Designing a minibinder against an Enterobacter tail fiber assembly protein

The target was the tail fiber assembly protein of Enterobacter, or possibly one domain of it.

Target sequence: MSILGVIPMQGKDLWAVTDTSYRAISDENDLAEGEVLHIGAQPKINAADNEAVRAQLRAVADYAIVPLQYAVDLGEATEEEQTLLTKWKLYCVRLNRVDISVSEPDWPPLPD

Starting binder sequence: KKKMRKMFNEMLISMSRAIVKVKRAAEAAKKKKEESASSLSKIYRFLQFMFPLLVHFTVYYLNQ

In silico complex, binder last:
């Protein structure tokens, strides 16, 4: 039973959802043009897509890192290779911290 | 050479997004048994073939 004027929304949150994004809202009148109301648990459609993109970008970094790490491990890395390895590792750190819940995540730039 | 790095970065992000969107669309079409599932699956496989090539050239360029 819900109390008049105090309706528990636990587990029944309101969200405004587009193909690429979602945002929490408190009232269905808060919907903007092009948004669809979603009731309940946080929608994962946009975050799932962005998480998959992040995984693909991480694989790019891993492809670059593995041979550089081998060179370092074997004592064969040049100073340039050591620097590039560090830059790729920083790329991965930044990549892991990207907010994937937004429509256009701020993906880190490739190492220079 | 900063111009080329920016170009590769944009291409990687764009292709990654395309792969994810096409895969999702292909899976949805397959679940609904829509005729478009076949063409979407072909596009997905083409992008999956091309993406490693882009990655290889990107990493090669950055190692120069």
């Amino acid at each position: 039973m819900s109390i008049l004027g105090v309706i528990p929304m636990q587990g029944k949150d309101l969200w405004a959802v587009t193909d690429t994004s979602y945002r929490a809202i408190s009232d269905e009148n808060d919907l903007a043009e092009g948004e669809v109301l979603h009731i309940g648990a946080q929608p994962k459609i946009n975050a799932a897509d962005n998480e998959a993109v992040r995984a693909q970008l991480r694989a790019v970094a891993d492809y670059a890192i593995v041979p550089l790490q081998y060179a370092v491990d074997l004592g064969e890395a040049t100073e340039e290779e050591q620097t590039l390895l560090t830059k790729w590792k920083l790329y991965c750190v930044r990549l892991n911290r990207v907010d994937i819940s937004v429509s256009e995540p701020d993906w880190p730039p490739l190492p220079d | 050479k900063k111009k080329m790095r920016k170009m590769f970065n944009e291409m990687l992000i764009s292709m990654s997004r395309a792969i994810v969107k096409v895969k999702r669309a292909a899976e949805a079409a397959k679940k609904k048994k829509e005729e478009s599932a076949s063409s979407l699956s072909k596009i997905y496989r083409f992008l999956q073939f091309m993406f490693p090539l882009l990655v290889h050239f990107t990493v090669y360029y950055l190692n120069q």

All structures and binding outcomes described here were predicted by computation, and none was measured in an experiment.

1. The first step made the substitution I19T in the binder's first helix, where the isoleucine only grazed Q56 of the target. The variant was predicted to underperform the starting design, which remained the incumbent, the best design so far. T19 also grazed Q56, and the binder's F51 gained a contact with that residue. These contacts did not explain the decline, although threonine's lower hydrophobicity and weaker preference for helices may have contributed.

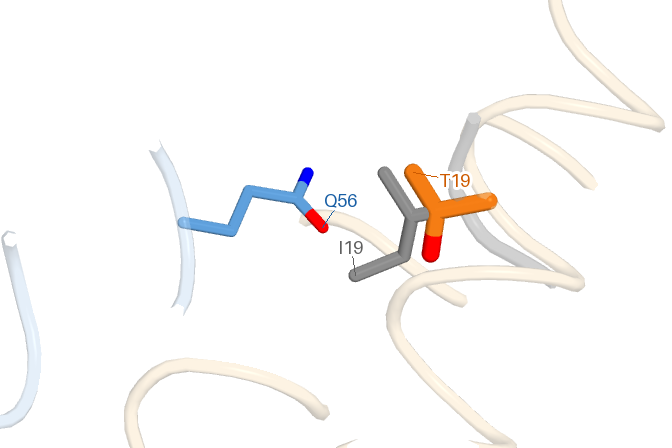
I19T beside the target's Q56, with the old side chain in gray, the new one in orange and the target in blue. Throughout, dashed lines are the polar contacts of just the one model drawn; the text counts only contacts that most of the models share.

2. F51Y and V55I were made together in the binder's second helix. F51 had rested on the target's V60, and V55 on its V60 and Y63. According to the model, the pair probably left recognition of the target intact, and the incumbent was kept. Y51 lay against the target's Q56 instead of V60 and formed a hydrogen bond to the Q56 backbone. I55 kept both of the valine's partners and added the target's A59. The new contacts may simply have balanced the one given up.

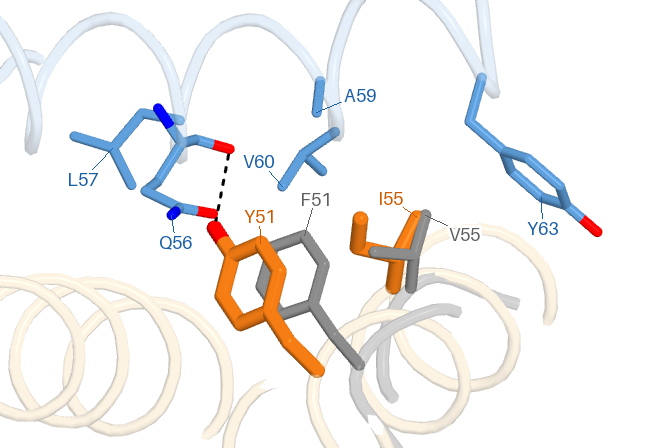
F51Y and V55I with target residues Q56, L57, A59, V60 and Y63.

3. The next step combined R24N with V55I. In the first helix, R24 had lain against the target's D49 and formed a salt bridge with it, while V55 touched the target's V60 and Y63. The variant was expected to bind about as strongly as the incumbent, and was not adopted. N24 formed a hydrogen bond to D49, and I55 again reached the target's A59. Several other contacts shifted, and the binder's R5 lost its hydrogen bond to the backbone of the target's L110. A neutral polar partner seemed adequate for D49, though the second substitution could have masked a cost.

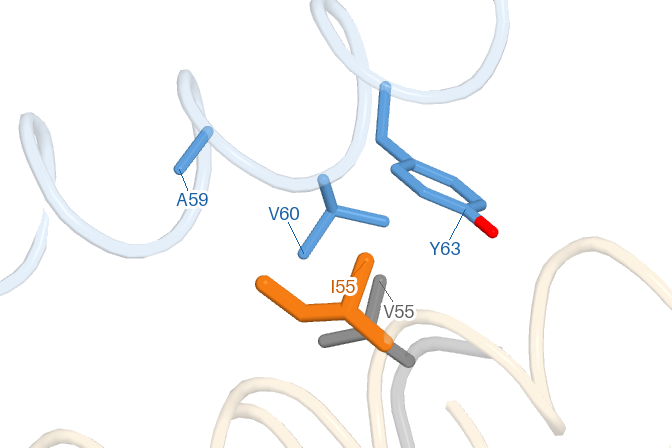
V55I with target residues A59, V60 and Y63.

4. The binder was changed by V20P, at a first-helix valine that sat against the target's D49, A52 and V53. What followed for predicted binding was severe impairment, so the incumbent stood. The model could not place the variant on the target with confidence, leaving no new contacts to interpret. Proline lacks the backbone amide hydrogen that a helix needs for its hydrogen bonds, so it may have distorted the helix as well as removing the valine's packing.

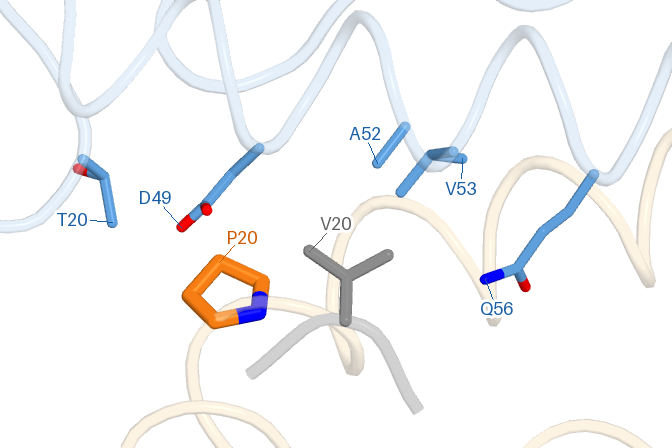
V20P laid onto the incumbent's pose, with target residues T20, D49, A52, V53 and Q56.

5. S16G removed a first-helix side chain that lay against the target's Q56 and was hydrogen bonded to it. Against the target, the variant was predicted to perform far worse than the incumbent, and was discarded. G16 made only glancing contact with the target's V53 and Q56. The binder's V20 lost its contact with V53, while its F51 gained one with Q56. The serine probably supplied a close polar fit, and the flexibility of glycine may also have loosened the helix.

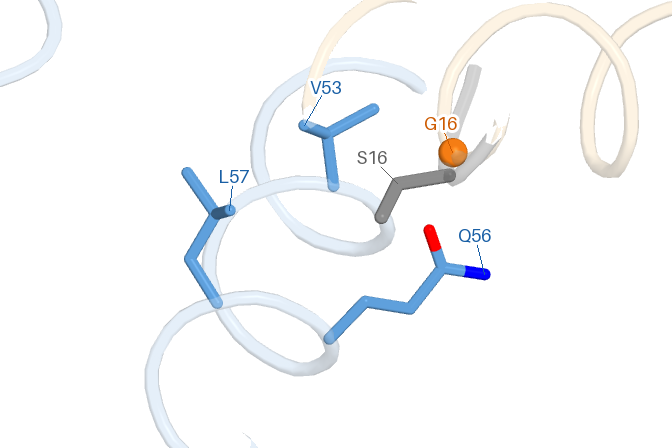
S16G with target residues V53, Q56 and L57.

6. V20A shortened the binder valine that touched the target's D49, A52 and V53. When assessed against the target, this variant was predicted to bind far less strongly than the incumbent, which was retained. No reliable bound arrangement emerged. Alanine is well suited to helices, so helix disruption was an unlikely explanation here. Taken with the proline result, this suggested that the valine's branched, nonpolar side chain was itself needed to fill the space against the target helix.

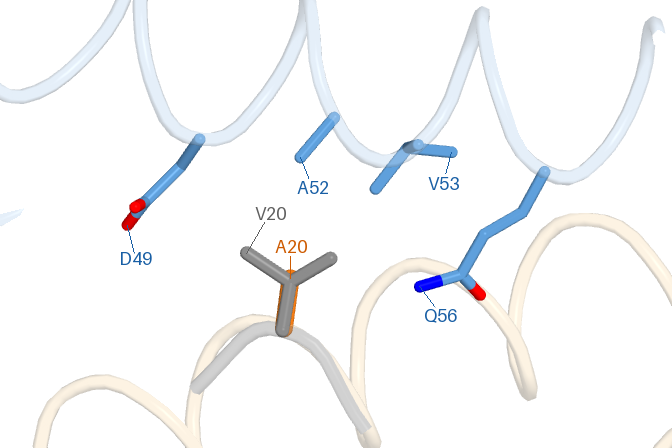
V20A laid onto the incumbent's pose, with target residues D49, A52, V53 and Q56.

7. I13L and V55M were introduced together, one in each binder helix. I13 had rested on W107, in a loop near the target's C terminus, and V55 on the target's V60 and Y63. The binder carrying both was predicted to roughly match the incumbent, and did not replace it. L13 touched the target's L57 as well as W107, and M55 kept the valine's partners. The binder's S16, F51 and N63 gained contacts with the target's V53, Q56 and L84, respectively. Either both substitutions were nearly neutral or their effects cancelled.

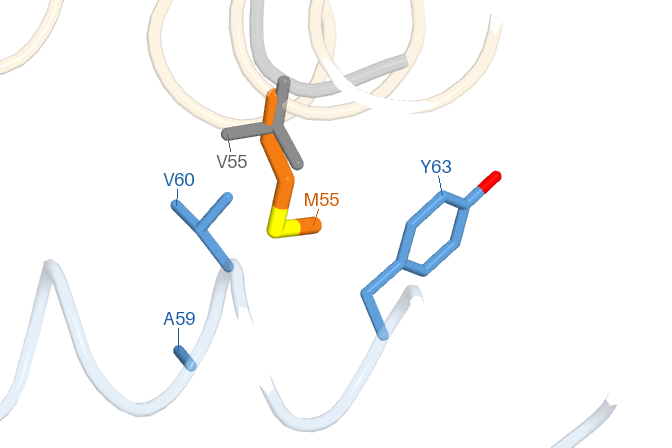
V55M with target residues A59, V60 and Y63.

8. V55M was then made alone, again replacing the valine that lay on the target's V60 and Y63. By the model's account, it probably enhanced recognition of the target, and the variant became the incumbent. M55 touched the same two residues. The binder's S16 gained a contact with the target's V53 as its V20 lost one, and its F51 reached the target's Q56. Methionine is longer, more flexible and more at home in a helix than valine, and may have settled better onto this nonpolar patch. The comparison with step 7 suggested that I13L had offset the benefit there.

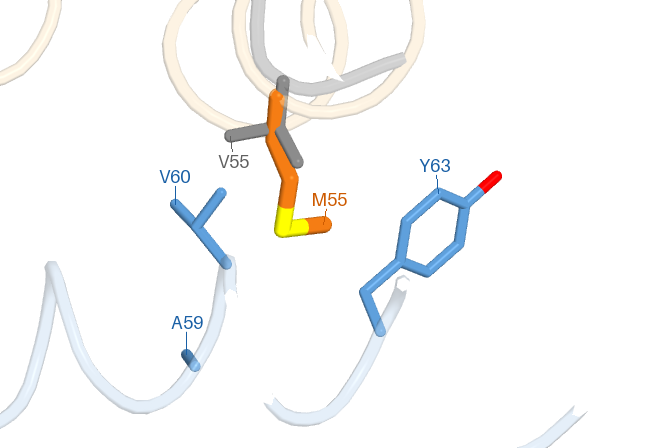
V55M, as a single substitution, with target residues A59, V60 and Y63.

9. M55E put a charged side chain in place of the methionine lying on the target's V60 and Y63. The variant was predicted to bind less strongly than the incumbent, so methionine stayed. E55 still touched both residues. The binder's N63 gained a contact with the target's L84 and a hydrogen bond to its W88, while the binder's I19 lost its packing against the target's Q56. Glutamate has about the reach of methionine, so the likely cost was that of holding a carboxylate against a nonpolar surface with no positive partner.

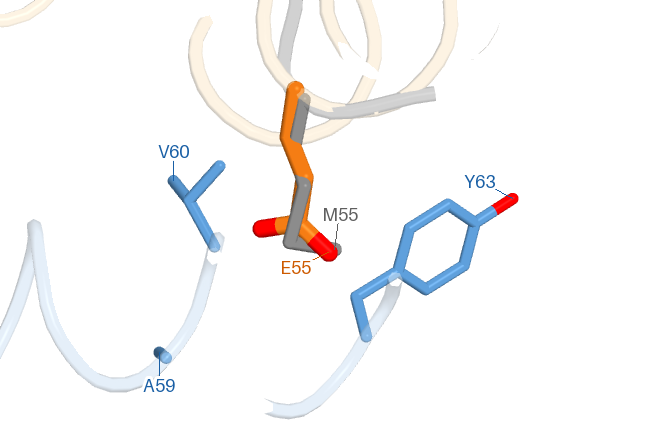
M55E with target residues A59, V60 and Y63.

10. The binder next received R5S and S16K, both in its first helix. R5 had lain against the target's L110 and D112. S16 had touched the target's V53 and Q56, with a backbone hydrogen bond to the latter. The predicted consequence was a large loss of binding, and neither substitution was kept. The model found no dependable position for this variant on the target. Lysine may have been too long for the space that serine occupied, but the loss of the arginine's contacts could also have been responsible.

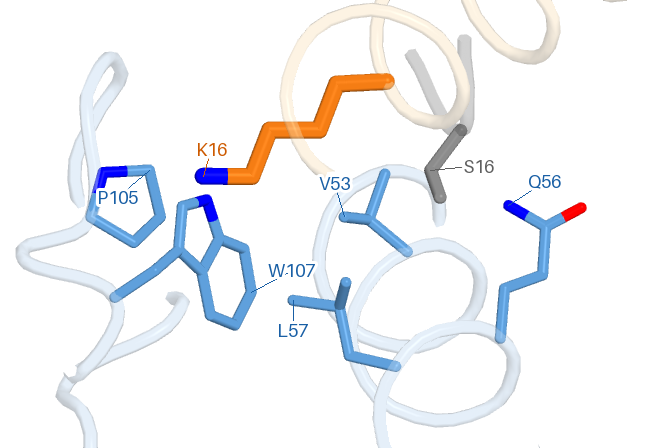
S16K laid onto the incumbent's pose, with target residues V53, Q56, L57, P105 and W107.

11. R24Q replaced the binder arginine that formed a salt bridge with the target's D49. In the prediction, the variant performed on par with the incumbent, which was kept. Q24 formed a hydrogen bond to D49, as asparagine had in step 3. Because this substitution was made alone, it gave clearer evidence that the positive charge was dispensable. A hydrogen bond donor appeared to be enough, perhaps because water weakens a salt bridge near the edge of an interface.

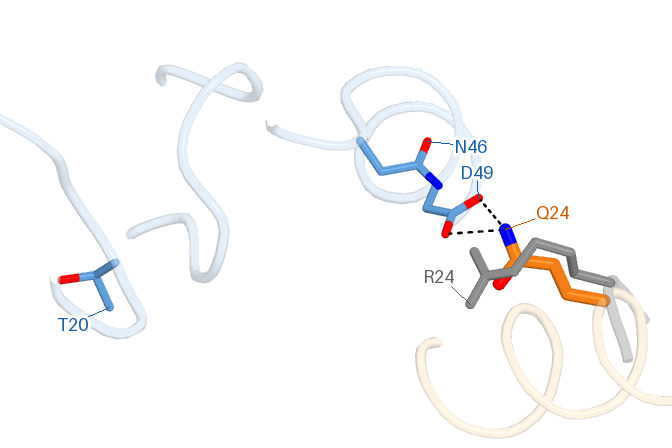
R24Q with target residues T20, N46 and D49.

12. N9Y and R17L were made together in the first helix. N9 had touched the target's L110, and R17 had formed a salt bridge with its E104. Assessed for binding, the variant was predicted to hold the target less strongly than the incumbent, and was set aside. Y9 lay against the target's Y91, P108, P109 and L110, with hydrogen bonds to Y91 and the P108 backbone. L17 rested on the target's V53, and the binder's K21 gained a salt bridge with the target's D49. However, the bridge to E104 was gone, as was the packing of the binder's L12 on L110 and its I19 on the target's Q56. These losses may have outweighed the tyrosine's many contacts, but neither substitution could be blamed alone.

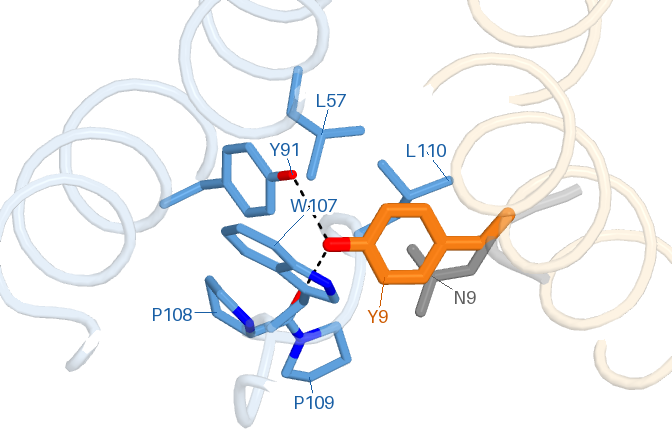
N9Y with target residues L57, Y91, W107, P108, P109 and L110.

13. L12W enlarged a first-helix leucine that touched both V60, on a target helix, and L110, in the target's C-terminal loop. The binder carrying it was predicted to underperform the incumbent by a wide margin, and was not carried forward. Its placement on the target was too uncertain for contacts to be assigned. The rigid double ring of tryptophan was probably too large for the space between those two target residues.

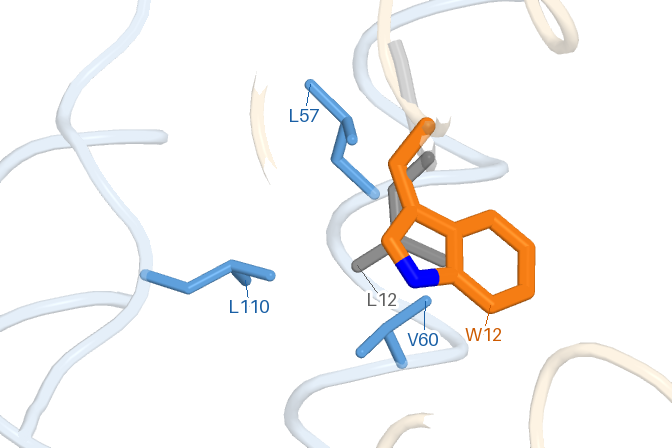
L12W laid onto the incumbent's pose, with target residues L57, V60 and L110.

14. L12I and L62I exchanged a leucine in each binder helix for its isomer. L12 had rested on the target's V60 and L110, and L62 on its W88 and L110. In the model, recognition of the target was probably about unchanged, and the incumbent remained. I12 kept only V60, while I62 touched W88 and the target's P111. Among other shifts, the binder's N9 formed a hydrogen bond to the L110 backbone and its V59 reached W88, while its I13, S16 and I19 each lost a contact. Preserving size and nonpolar character apparently allowed the interface to readjust at little net cost.

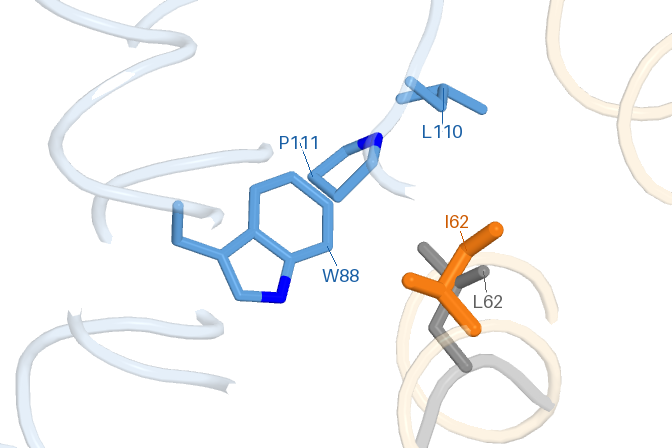
L62I with target residues W88, L110 and P111.

15. R17H was paired with F51K. The binder's R17 had formed the salt bridge with the target's E104, and its F51 had lain on the target's Q56 and V60. The variant was expected to bind far less strongly than the incumbent, and was dropped. H17 touched the target's V53 and formed a hydrogen bond to its W107, whereas K51 only brushed Q56. Gains elsewhere, including a salt bridge from the binder's R5 to the target's D112, evidently did not compensate. Loss of the aromatic packing, of the bridge to E104, or of both could have accounted for the result.

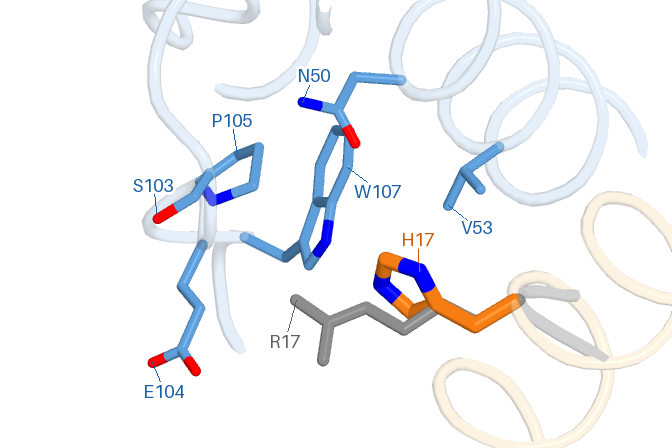
R17H with target residues N50, V53, S103, E104, P105 and W107.

16. The binder was altered by N9H and N63E. In the first helix, N9 had touched the target's L110, and at the end of the second, N63 had only skimmed the target's L84. The predicted effect was enhanced binding, and the variant became the incumbent, carrying both substitutions alongside V55M. H9 kept the contact with L110 and added the target's W107, while E63 remained marginal to L84. The compact histidine ring may have fitted well against the target loop. However, neither substitution was tested alone, and glutamate could have contributed through its charge or its preference for helices.

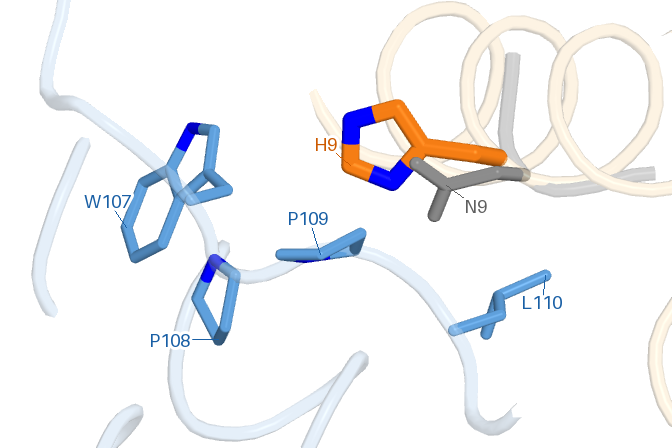
N9H with target residues W107, P108, P109 and L110.

17. K21R changed a first-helix lysine that had no consistent contact with the target. Against the target, the variant was predicted to perform about as well as the incumbent, and the lysine was retained. R21 came only into light contact with the target's T20 and D49. Exchanging one positive side chain for another at the fringe of the interface probably changed too little to matter.

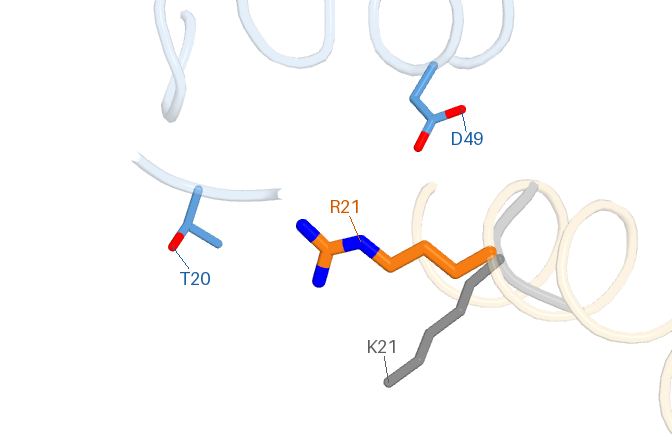
K21R with target residues T20 and D49.

The best design overall was the one from step 16, which differed from the start by N9H, V55M and N63E. It was predicted to bind better than the starting design, and its interface was modelled with confidence.

Final binder sequence: KKKMRKMFHEMLISMSRAIVKVKRAAEAAKKKKEESASSLSKIYRFLQFMFPLLMHFTVYYLEQ

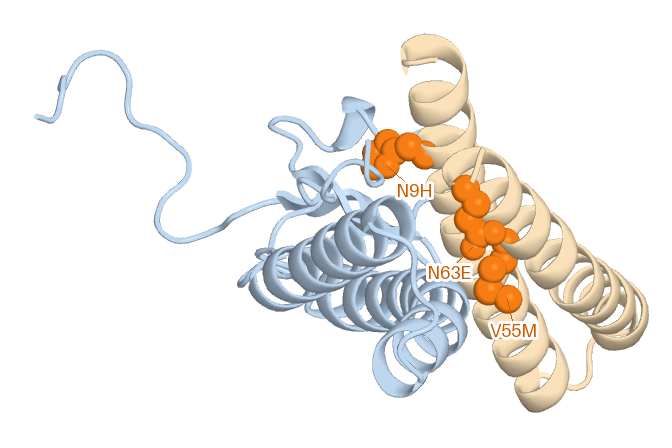
The final complex, with the target in pale blue, the binder in pale orange and the side chains that differ from the start as orange spheres.

The predictions favored a binder that covered the target's helical face from D49 to A64, together with W88 and the loop bearing W107 and L110, using mostly nonpolar side chains of closely matched size. In the binder's first helix, they favored a leucine-sized residue at position 12 against V60 and L110, a small polar serine at 16 against V53 and Q56, and valine at 20 against D49 and A52. Isoleucine was preferred to threonine at 19, and apparently to leucine at 13, beside L57 and W107. Histidine at 9 was favored in company with glutamate at 63. Position 24 could offer the target's D49 either a charged or a neutral hydrogen bond donor, and position 21 accepted lysine or arginine.

In the second helix, the predictions favored methionine at 55 on the target's V60 and Y63. They were consistent with an aromatic ring at 51, near Q56 and V60, and with leucine or isoleucine at 62, against W88. The binder's H56, T58 and V59 also met the target but were never varied.

The predictions weighed against tryptophan at binder position 12, glycine at 16, alanine or proline at 20, and glutamate at 55. Lysine at 16 or 51 and the removal of R5 or R17 also called for caution, although each was tried only alongside another substitution, and R17's salt bridge was not among the final design's main contacts. Added contacts alone were a poor guide to predicted binding, and mattered less than a suitable size and polarity at each position.